The target is a tyrosine-specific protein phosphatase domain-containing protein from Mycobacterium sp. 1245111.1, and the sequence shown may be one domain of it. Its binding site is a largely helical surface that mixes hydrophobic and charged side chains, bordered by the N-terminal strand.

Target sequence: MLALTHRPKKKALPVWAQSGVTHVVTLLGEKEGALSVGESVTDAGLDWIWITLAGAEPPEGDRMVEVRSGLEKVVGALAAGGRVVMHCSAGIHRTGMMGHAVLRLTGLDEVQAVATLRRLRQVTADGVGEHRLVWSDTLLDRRP

Starting design, a 63-residue minibinder: MTREEFIEKYVAFAYFLYSRIGFSEIDAFQVFLTALSKNKDLTKAEKDEYEDEIRRRFKAKIA

Computed backbone of the complex, before any changes:
């Protein structure tokens, strides 16, 4: 299961765990309180995946290695039957960009990935922006 | 891509949405229909025929 959302309130995390969520992916930078979110996720008994994104623009350069590694963990969790919730602040730009990238990395083509993203969260798909969607092509050039 | 390869790709797509992304049968199929409708390489007749066969195989797979 994959779900896309805004930054969770601390009280939501135990409810997610009780509902069968297994992983929380946080796309916040450290200055946005990502470590506090991670502590709350871990305290609720959930696995925490942190992909540090300080802003809404696509990552570049050496950041790509870390981002790719984090996305591969998310793909692996889904393949293992994990129930994954991904968020940033509003759940639009960074969440849309990374959620779409996960879908492409699972093997969905461009049409399939966008259709899936829109069904997961329409406001995210409508707001993510084309340049953030096409960024995932840089990840696919490195798949065997 | 052959007809059979295309059909199997879309059955796998619908099943992935159902089994891994966590969509209901209805929602997984609605996303499939949206993606198929936007395909520019198939005629309307091919889309209609492929839809029927993909629906049949998807339902059998989740039964």
């Amino acid at each position: 299961m994959l779900a896309l959302t805004h930054r969770p309130k601390k009280k939501a995390l135990p409810v997610w765990a009780q509902s069968g969520v297994t992983h929380v992916v946080t796309l916040l930078g450290e200055k946005e309180g990502a470590l506090s979110v991670g502590e709350s996720v871990t305290d609720a008994g959930l696995d925490w995946i942190w992909i540090t994104l300080a802003g809404a623009e696509p990552p570049e350069g050496d950041r790509m290695v870390e981002v790719r590694s984090g996305l591969e963990k998310v793909v692996g969790a889904l393949a293992a039957g994990g129930r994954v919730v991904m968020h940033c602040s509003a759940g639009i730009h960074r969440t849309g960009m990374m959620g779409h990238a996960v879908l492409r990395l699972t093997g969905l083509d461009e049409v399939q990935a966008v259709a899936t993203l829109r069904r997961l969260r329409q406001v995210t798909a409508d707001g993510v922006g084309e340049h953030r969607l096409v960024w995932s092509d840089t990840l696919l050039d490195r798949r065997p | 891509m052959t007809r059979e390869e295309f059909i199997e790709k879309y059955v796998a797509f619908a099943y992935f949405l159902y089994s891994r992304i966590g969509f209901s049968e209805i929602d997984a199929f609605q996303v499939f229909l949206t993606a198929l409708s936007k395909n520019k390489d198939l005629t309307k007749a091919e889309k209609d025929e492929y839809e029927d066969e993909i629906r049949r195989r998807f339902k059998a797979k989740i039964a």

All structures and effects on binding come from a prediction model and are presumably reasonable estimates, not measurements.

## Mutant 1: positions 17 and 27

The binder mutations are leucine 17 to glutamate and aspartate 27 to glutamate. Leu17, in helix 1, rests against target Thr116, while Asp27, in helix 2, forms a salt bridge with target Arg119. The predicted effect is a probable impairment. The mutant has no reliable placement on the target; a charge at a formerly hydrophobic contact may be responsible, but this pair cannot establish that.

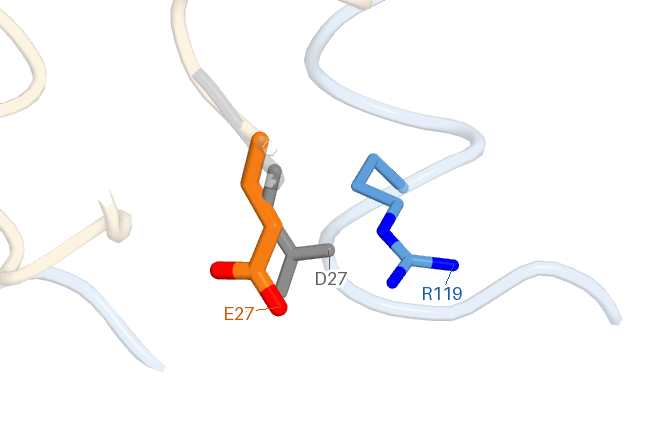
Aspartate 27 to glutamate, overlaid on the earlier pose near target Arg119, with the old side chain gray, the new one orange and the target blue. Dashes in these pictures mark polar contacts in a single prediction; the description keeps to bonds found in a majority of the models.

## Mutant 2: position 13

The mutation is phenylalanine 13 to proline, replacing a helix 1 ring that contacts target Leu108 and Gln112. In this model, the binder appears worse at binding the target. No dependable complex emerges, plausibly because proline both removes the ring and disturbs the helix.

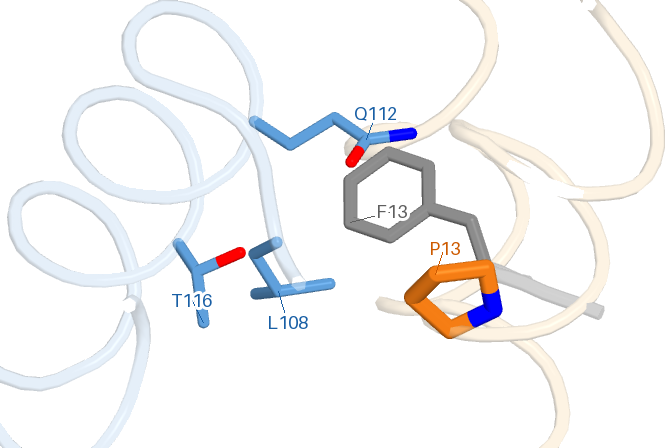
Phenylalanine 13 to proline, overlaid on the earlier pose, with target Leu108, Gln112 and Thr116.

## Mutant 3: position 27

Aspartate 27 to glutamate now appears alone, lengthening the side chain paired with target Arg119. The computed verdict is a large gain, and this becomes the best design so far. Glu27 keeps the salt bridge and also lies against Arg119, while binder Ala35 gains contact with target Gln112. The extra methylene probably lets the charges pair with better packing. This result also implicates Glu17 in mutant 1.

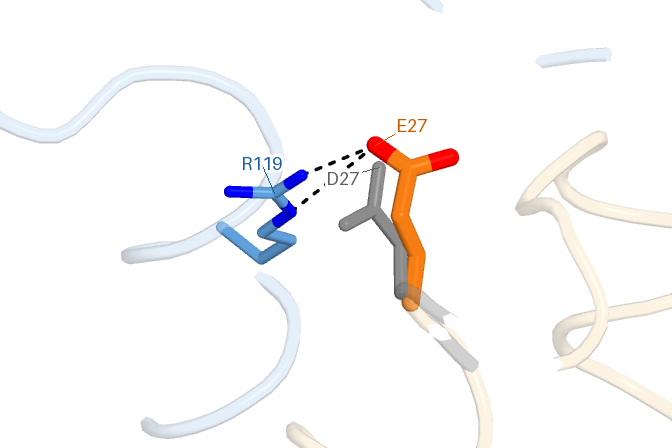
Aspartate 27 to glutamate, with target Arg119.

## Mutant 4: positions 30 and 55

Glutamine 30 to glutamate is paired with arginine 55 to lysine. Gln30, in helix 2, only grazes target Arg119, and Arg55, in helix 3, has no consistent target contact. According to the prediction, the pair makes the binder better at holding the target, and both mutations are carried forward. The contacts are unchanged and do not explain the gain, although added negative charge near Arg119 might help.

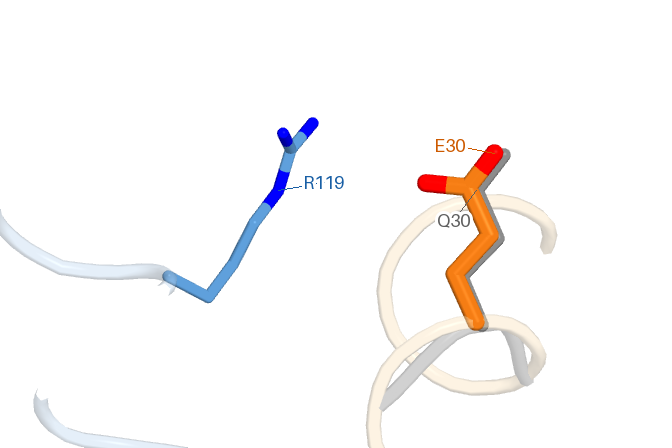
Glutamine 30 to glutamate, with target Arg119.

## Mutant 5: positions 16 and 20

Helix 1 receives phenylalanine 16 to threonine and arginine 20 to lysine. Phe16 contacts target Thr106 and Leu108, and Arg20 shares a backbone hydrogen bond with target Met1. The model indicates a probable impairment. Lys20 preserves that bond, but Thr16 reaches only Leu108. Binder Lys9 and Ile21 gain packing against target Asp109 and Leu103, respectively, while binder Ala35 loses target Val111 and Gln112, suggesting a shift at the expense of helix 2.

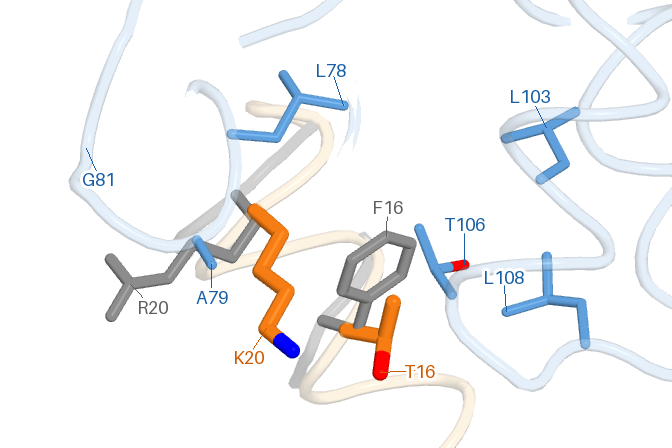
Arginine 20 to lysine and phenylalanine 16 to threonine, with target Ala79, Leu103, Thr106 and Leu108.

## Mutant 6: positions 13 and 34

The mutations are phenylalanine 13 to tryptophan and threonine 34 to leucine. Phe13 sits against target Leu108 and Gln112, and Thr34, in helix 2, brushes target Ala115. In this model, the pair leaves the binder far worse at binding. Its placement becomes uncertain. Tryptophan may be too bulky here, though the leucine could also contribute.

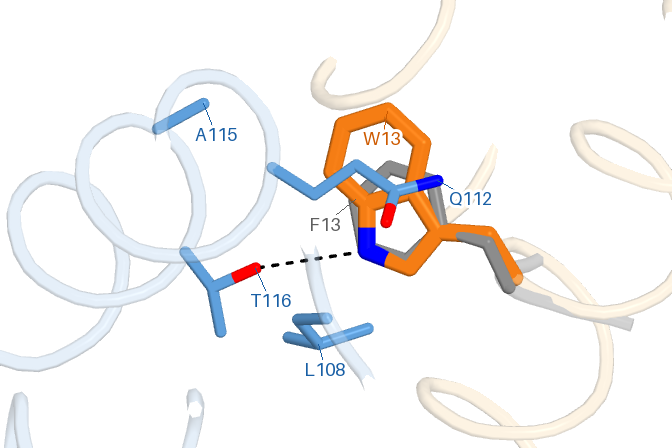
Phenylalanine 13 to tryptophan, with target Leu108, Gln112, Ala115 and Thr116.

## Mutant 7: position 16

Phenylalanine 16 to threonine, on its own, removes the ring touching target Thr106 and Leu108. The computed verdict is neutral, and the best design so far keeps Phe16. Thr16 retains only Leu108, but binder Lys9, Arg20 and Ile21 gain packing against target Asp109, Ala79 and Leu103, respectively, which may compensate. The loss in mutant 5 therefore seems to involve Lys20, at least alongside Thr16.

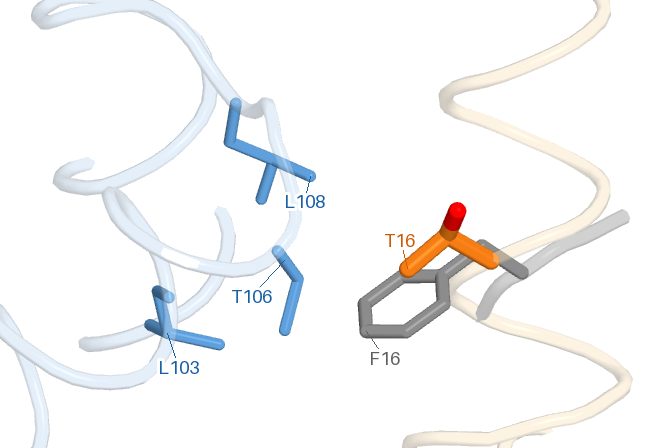
Phenylalanine 16 to threonine, with target Leu103, Thr106 and Leu108.

## Mutant 8: positions 16 and 35

Phenylalanine 16 to methionine accompanies alanine 35 to lysine. Phe16 lies on target Thr106 and Leu108, and Ala35, in helix 2, on target Val111 and Gln112. According to the prediction, the binder becomes far worse at holding the target. No bound arrangement is trustworthy. A long, charged lysine may not fit where a methyl group sat, but its effect is not isolated.

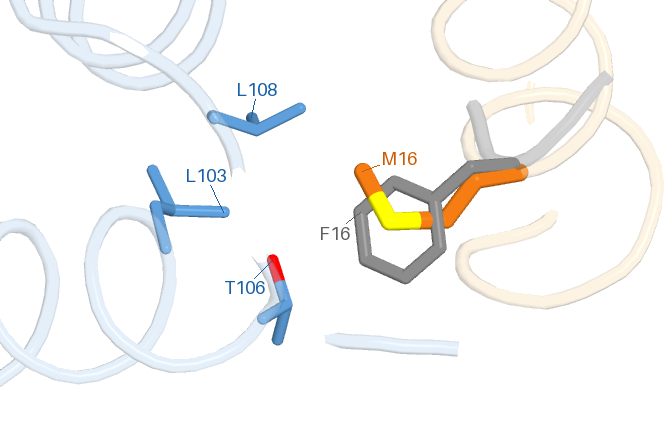
Phenylalanine 16 to methionine, overlaid on the earlier pose, with target Leu103, Thr106 and Leu108.

## Mutant 9: position 35

Alanine 35 to glycine deletes the methyl group facing target Val111 and Gln112. The predicted effect is a large impairment. The model cannot place the binder with confidence, probably because glycine both gives up that packing and makes the helix less stable.

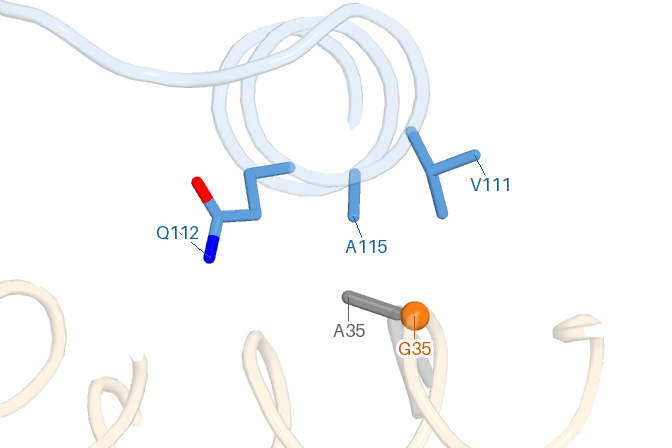
Alanine 35 to glycine, overlaid on the earlier pose, with target Val111, Gln112 and Ala115.

## Mutant 10: positions 10 and 35

The mutations are tyrosine 10 to phenylalanine, in helix 1, and alanine 35 to serine. Both original residues contact target Gln112, and Ala35 also meets target Val111. In this model, binding appears far weaker. Phe10 only skims Gln112, while Ser35 keeps Gln112 but loses Val111. Either removing the tyrosine hydroxyl or placing a polar group beside the valine could be the cause.

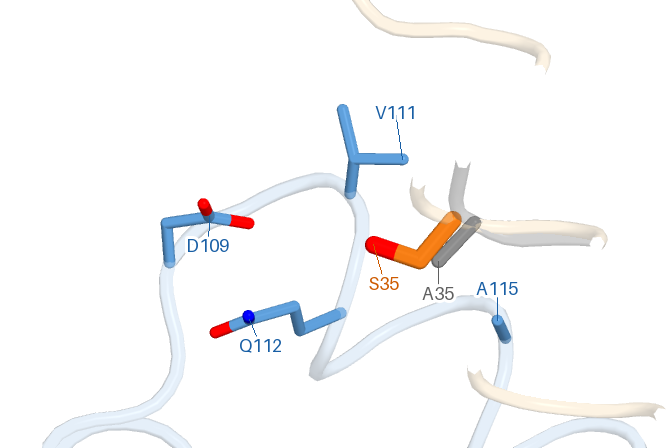
Alanine 35 to serine, with target Asp109, Val111, Gln112 and Ala115.

## Mutant 11: positions 6 and 16

Helix 1 receives phenylalanine 6 to tyrosine and phenylalanine 16 to isoleucine. Phe6 makes no lasting target contact, whereas Phe16 touches target Thr106 and Leu108. The computed verdict is a large loss. Tyr6 stays off the interface, Ile16 keeps both partners, and the extra packing of mutant 7 recurs, but binder Ala35 loses target Val111. These changes do not readily explain so large an effect.

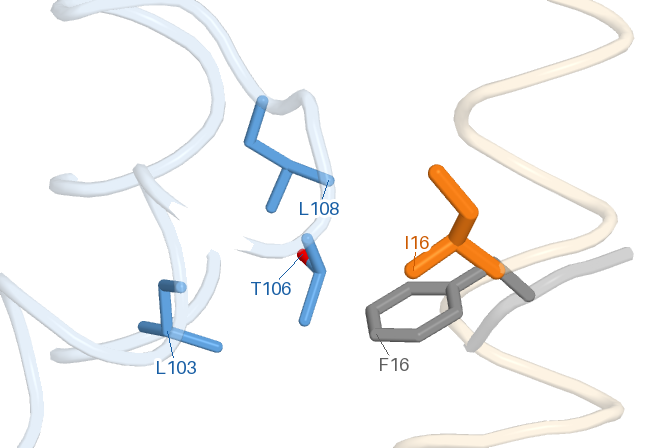
Phenylalanine 16 to isoleucine, with target Leu103, Thr106 and Leu108.

## Mutant 12: positions 16 and 31

Phenylalanine 16 to methionine is combined with valine 31 to isoleucine. Phe16 contacts target Thr106 and Leu108, and Val31, in helix 2, rests on target Ala115 and Arg119. According to the prediction, the binder holds the target far less well. No reliable complex results. Isoleucine may crowd a close fit, although Met16, shared with mutant 8, is also suspect.

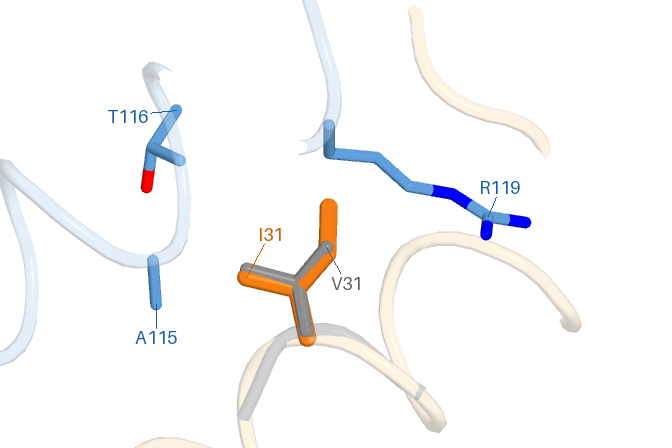
Valine 31 to isoleucine, with target Ala115, Thr116 and Arg119.

## Mutant 13: position 31

Valine 31 to glutamate puts an acid in place of the hydrophobic group against target Ala115 and Arg119. The model points to a severe impairment. The binding geometry is left unresolved; the cost of partly burying a carboxylate probably outweighs any attraction to the arginine.

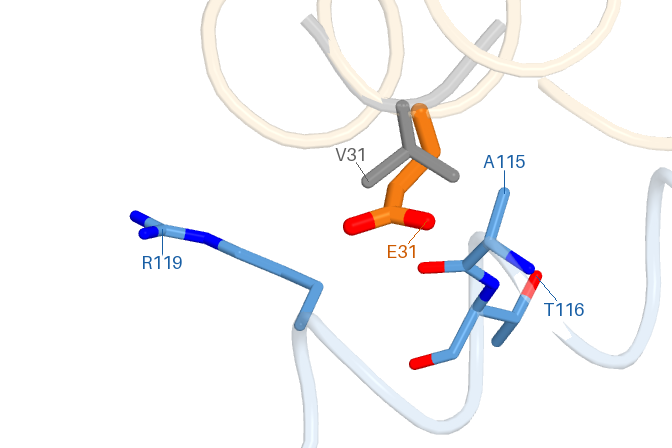
Valine 31 to glutamate, overlaid on the earlier pose, with target Ala115, Thr116 and Arg119.

## Mutant 14: positions 10 and 21

The mutations are tyrosine 10 to serine and isoleucine 21 to tyrosine, both in helix 1. Tyr10 contacts target Gln112, while Ile21 lies against target Leu2 and shares a backbone hydrogen bond with it. In this model, the binder appears far worse at binding. It finds no well-defined position, perhaps because serine is too short or the new tyrosine too large.

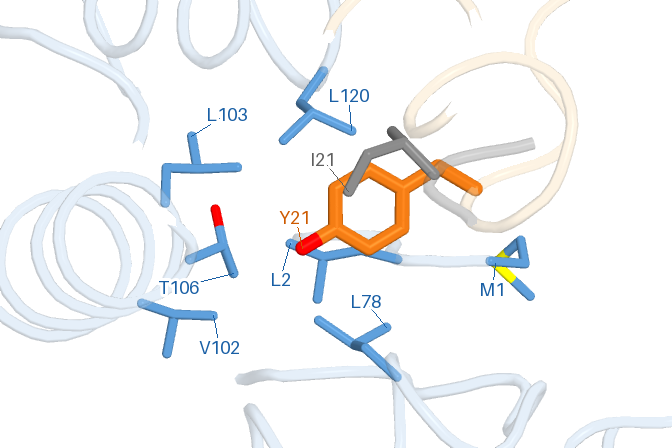
Isoleucine 21 to tyrosine, overlaid on the earlier pose, with target Met1, Leu2, Leu103 and Leu120.

## Mutant 15: positions 20 and 34

Arginine 20 to lysine is paired with threonine 34 to glutamate. Arg20 bonds through its backbone to target Met1, and Thr34 only brushes target Ala115. The computed verdict is a gain, and both mutations enter the best design so far. Lys20 keeps the Met1 bond and adds a hydrogen bond to the backbone of target Ala79. Glu34 settles against Ala115 and forms a salt bridge with target Arg118. Given mutant 5, Glu34 is the likelier contributor, but neither mutation is tested alone.

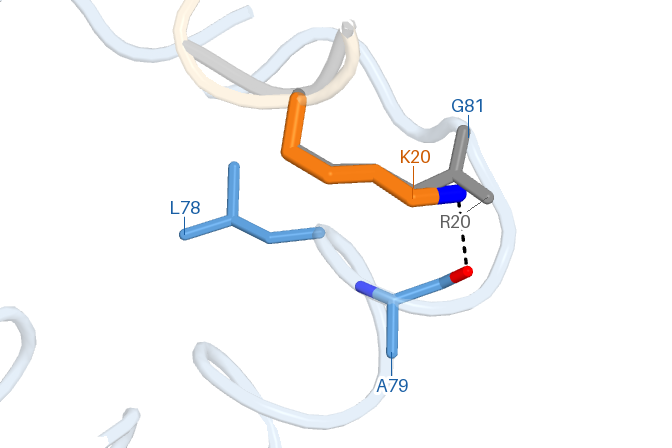
Arginine 20 to lysine, with target Leu78, Ala79 and Gly81.

## Mutant 16: positions 35 and 38

Helix 2 receives alanine 35 to methionine and lysine 38 to isoleucine. Ala35 contacts target Val111 and Gln112, and Lys38 lies near the like charge of target Arg118. According to the prediction, the pair makes the binder far worse at holding the target. No credible placement remains. Crowding by methionine plausibly outweighs any relief of charge repulsion, though the two effects are not separated.

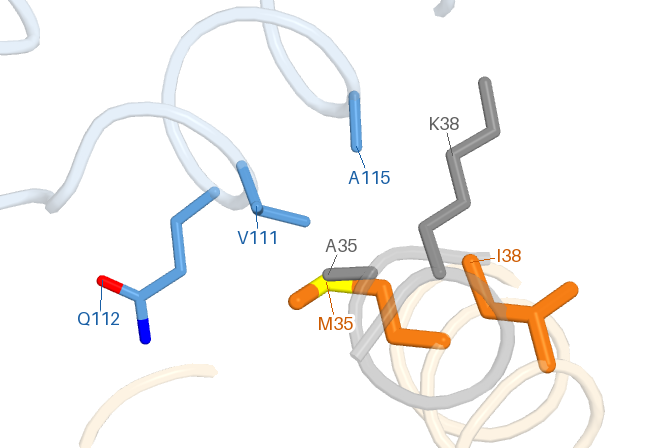
Alanine 35 to methionine and lysine 38 to isoleucine, with target Val111, Gln112 and Ala115.

## The resulting design

The best design overall is mutant 15, which is predicted to bind far better than the start. It differs from the starting binder at Lys20, Glu27, Glu30, Glu34 and Lys55.

Final sequence: MTREEFIEKYVAFAYFLYSKIGFSEIEAFEVFLEALSKNKDLTKAEKDEYEDEIKRRFKAKIA

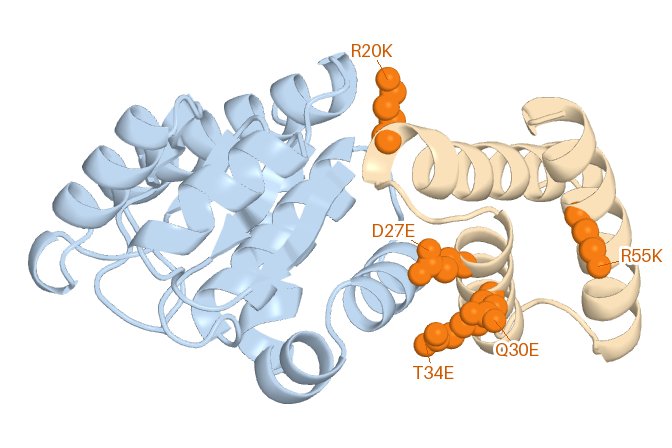
The final complex, with the target pale blue, the binder pale orange and the side chains that differ from the start as orange spheres.

The predictions favor a hydrophobic binder face in which Phe13, Phe16, Leu17, Phe23 and Val31 cover target residues between Thr106 and Leu120. Binder Tyr10 and the small Ala35 meet target Gln112, while positions 20 and 21 hydrogen-bond to the target's N-terminal backbone. Around this face they favor complementary charges: binder Lys9 with target Asp109, Glu34 with target Arg118, and Glu27 with target Arg119, the only gain traced to a single mutation.

Position 16 tolerates threonine alone, without predicted benefit. The predictions disfavor proline at 13, glycine at 35, and glutamate at 31 and probably at 17. Larger side chains at 13, 21, 31 and 35, serine at 35, methionine or isoleucine at 16, and replacements for Tyr10 also look risky, although that evidence comes only from paired mutations.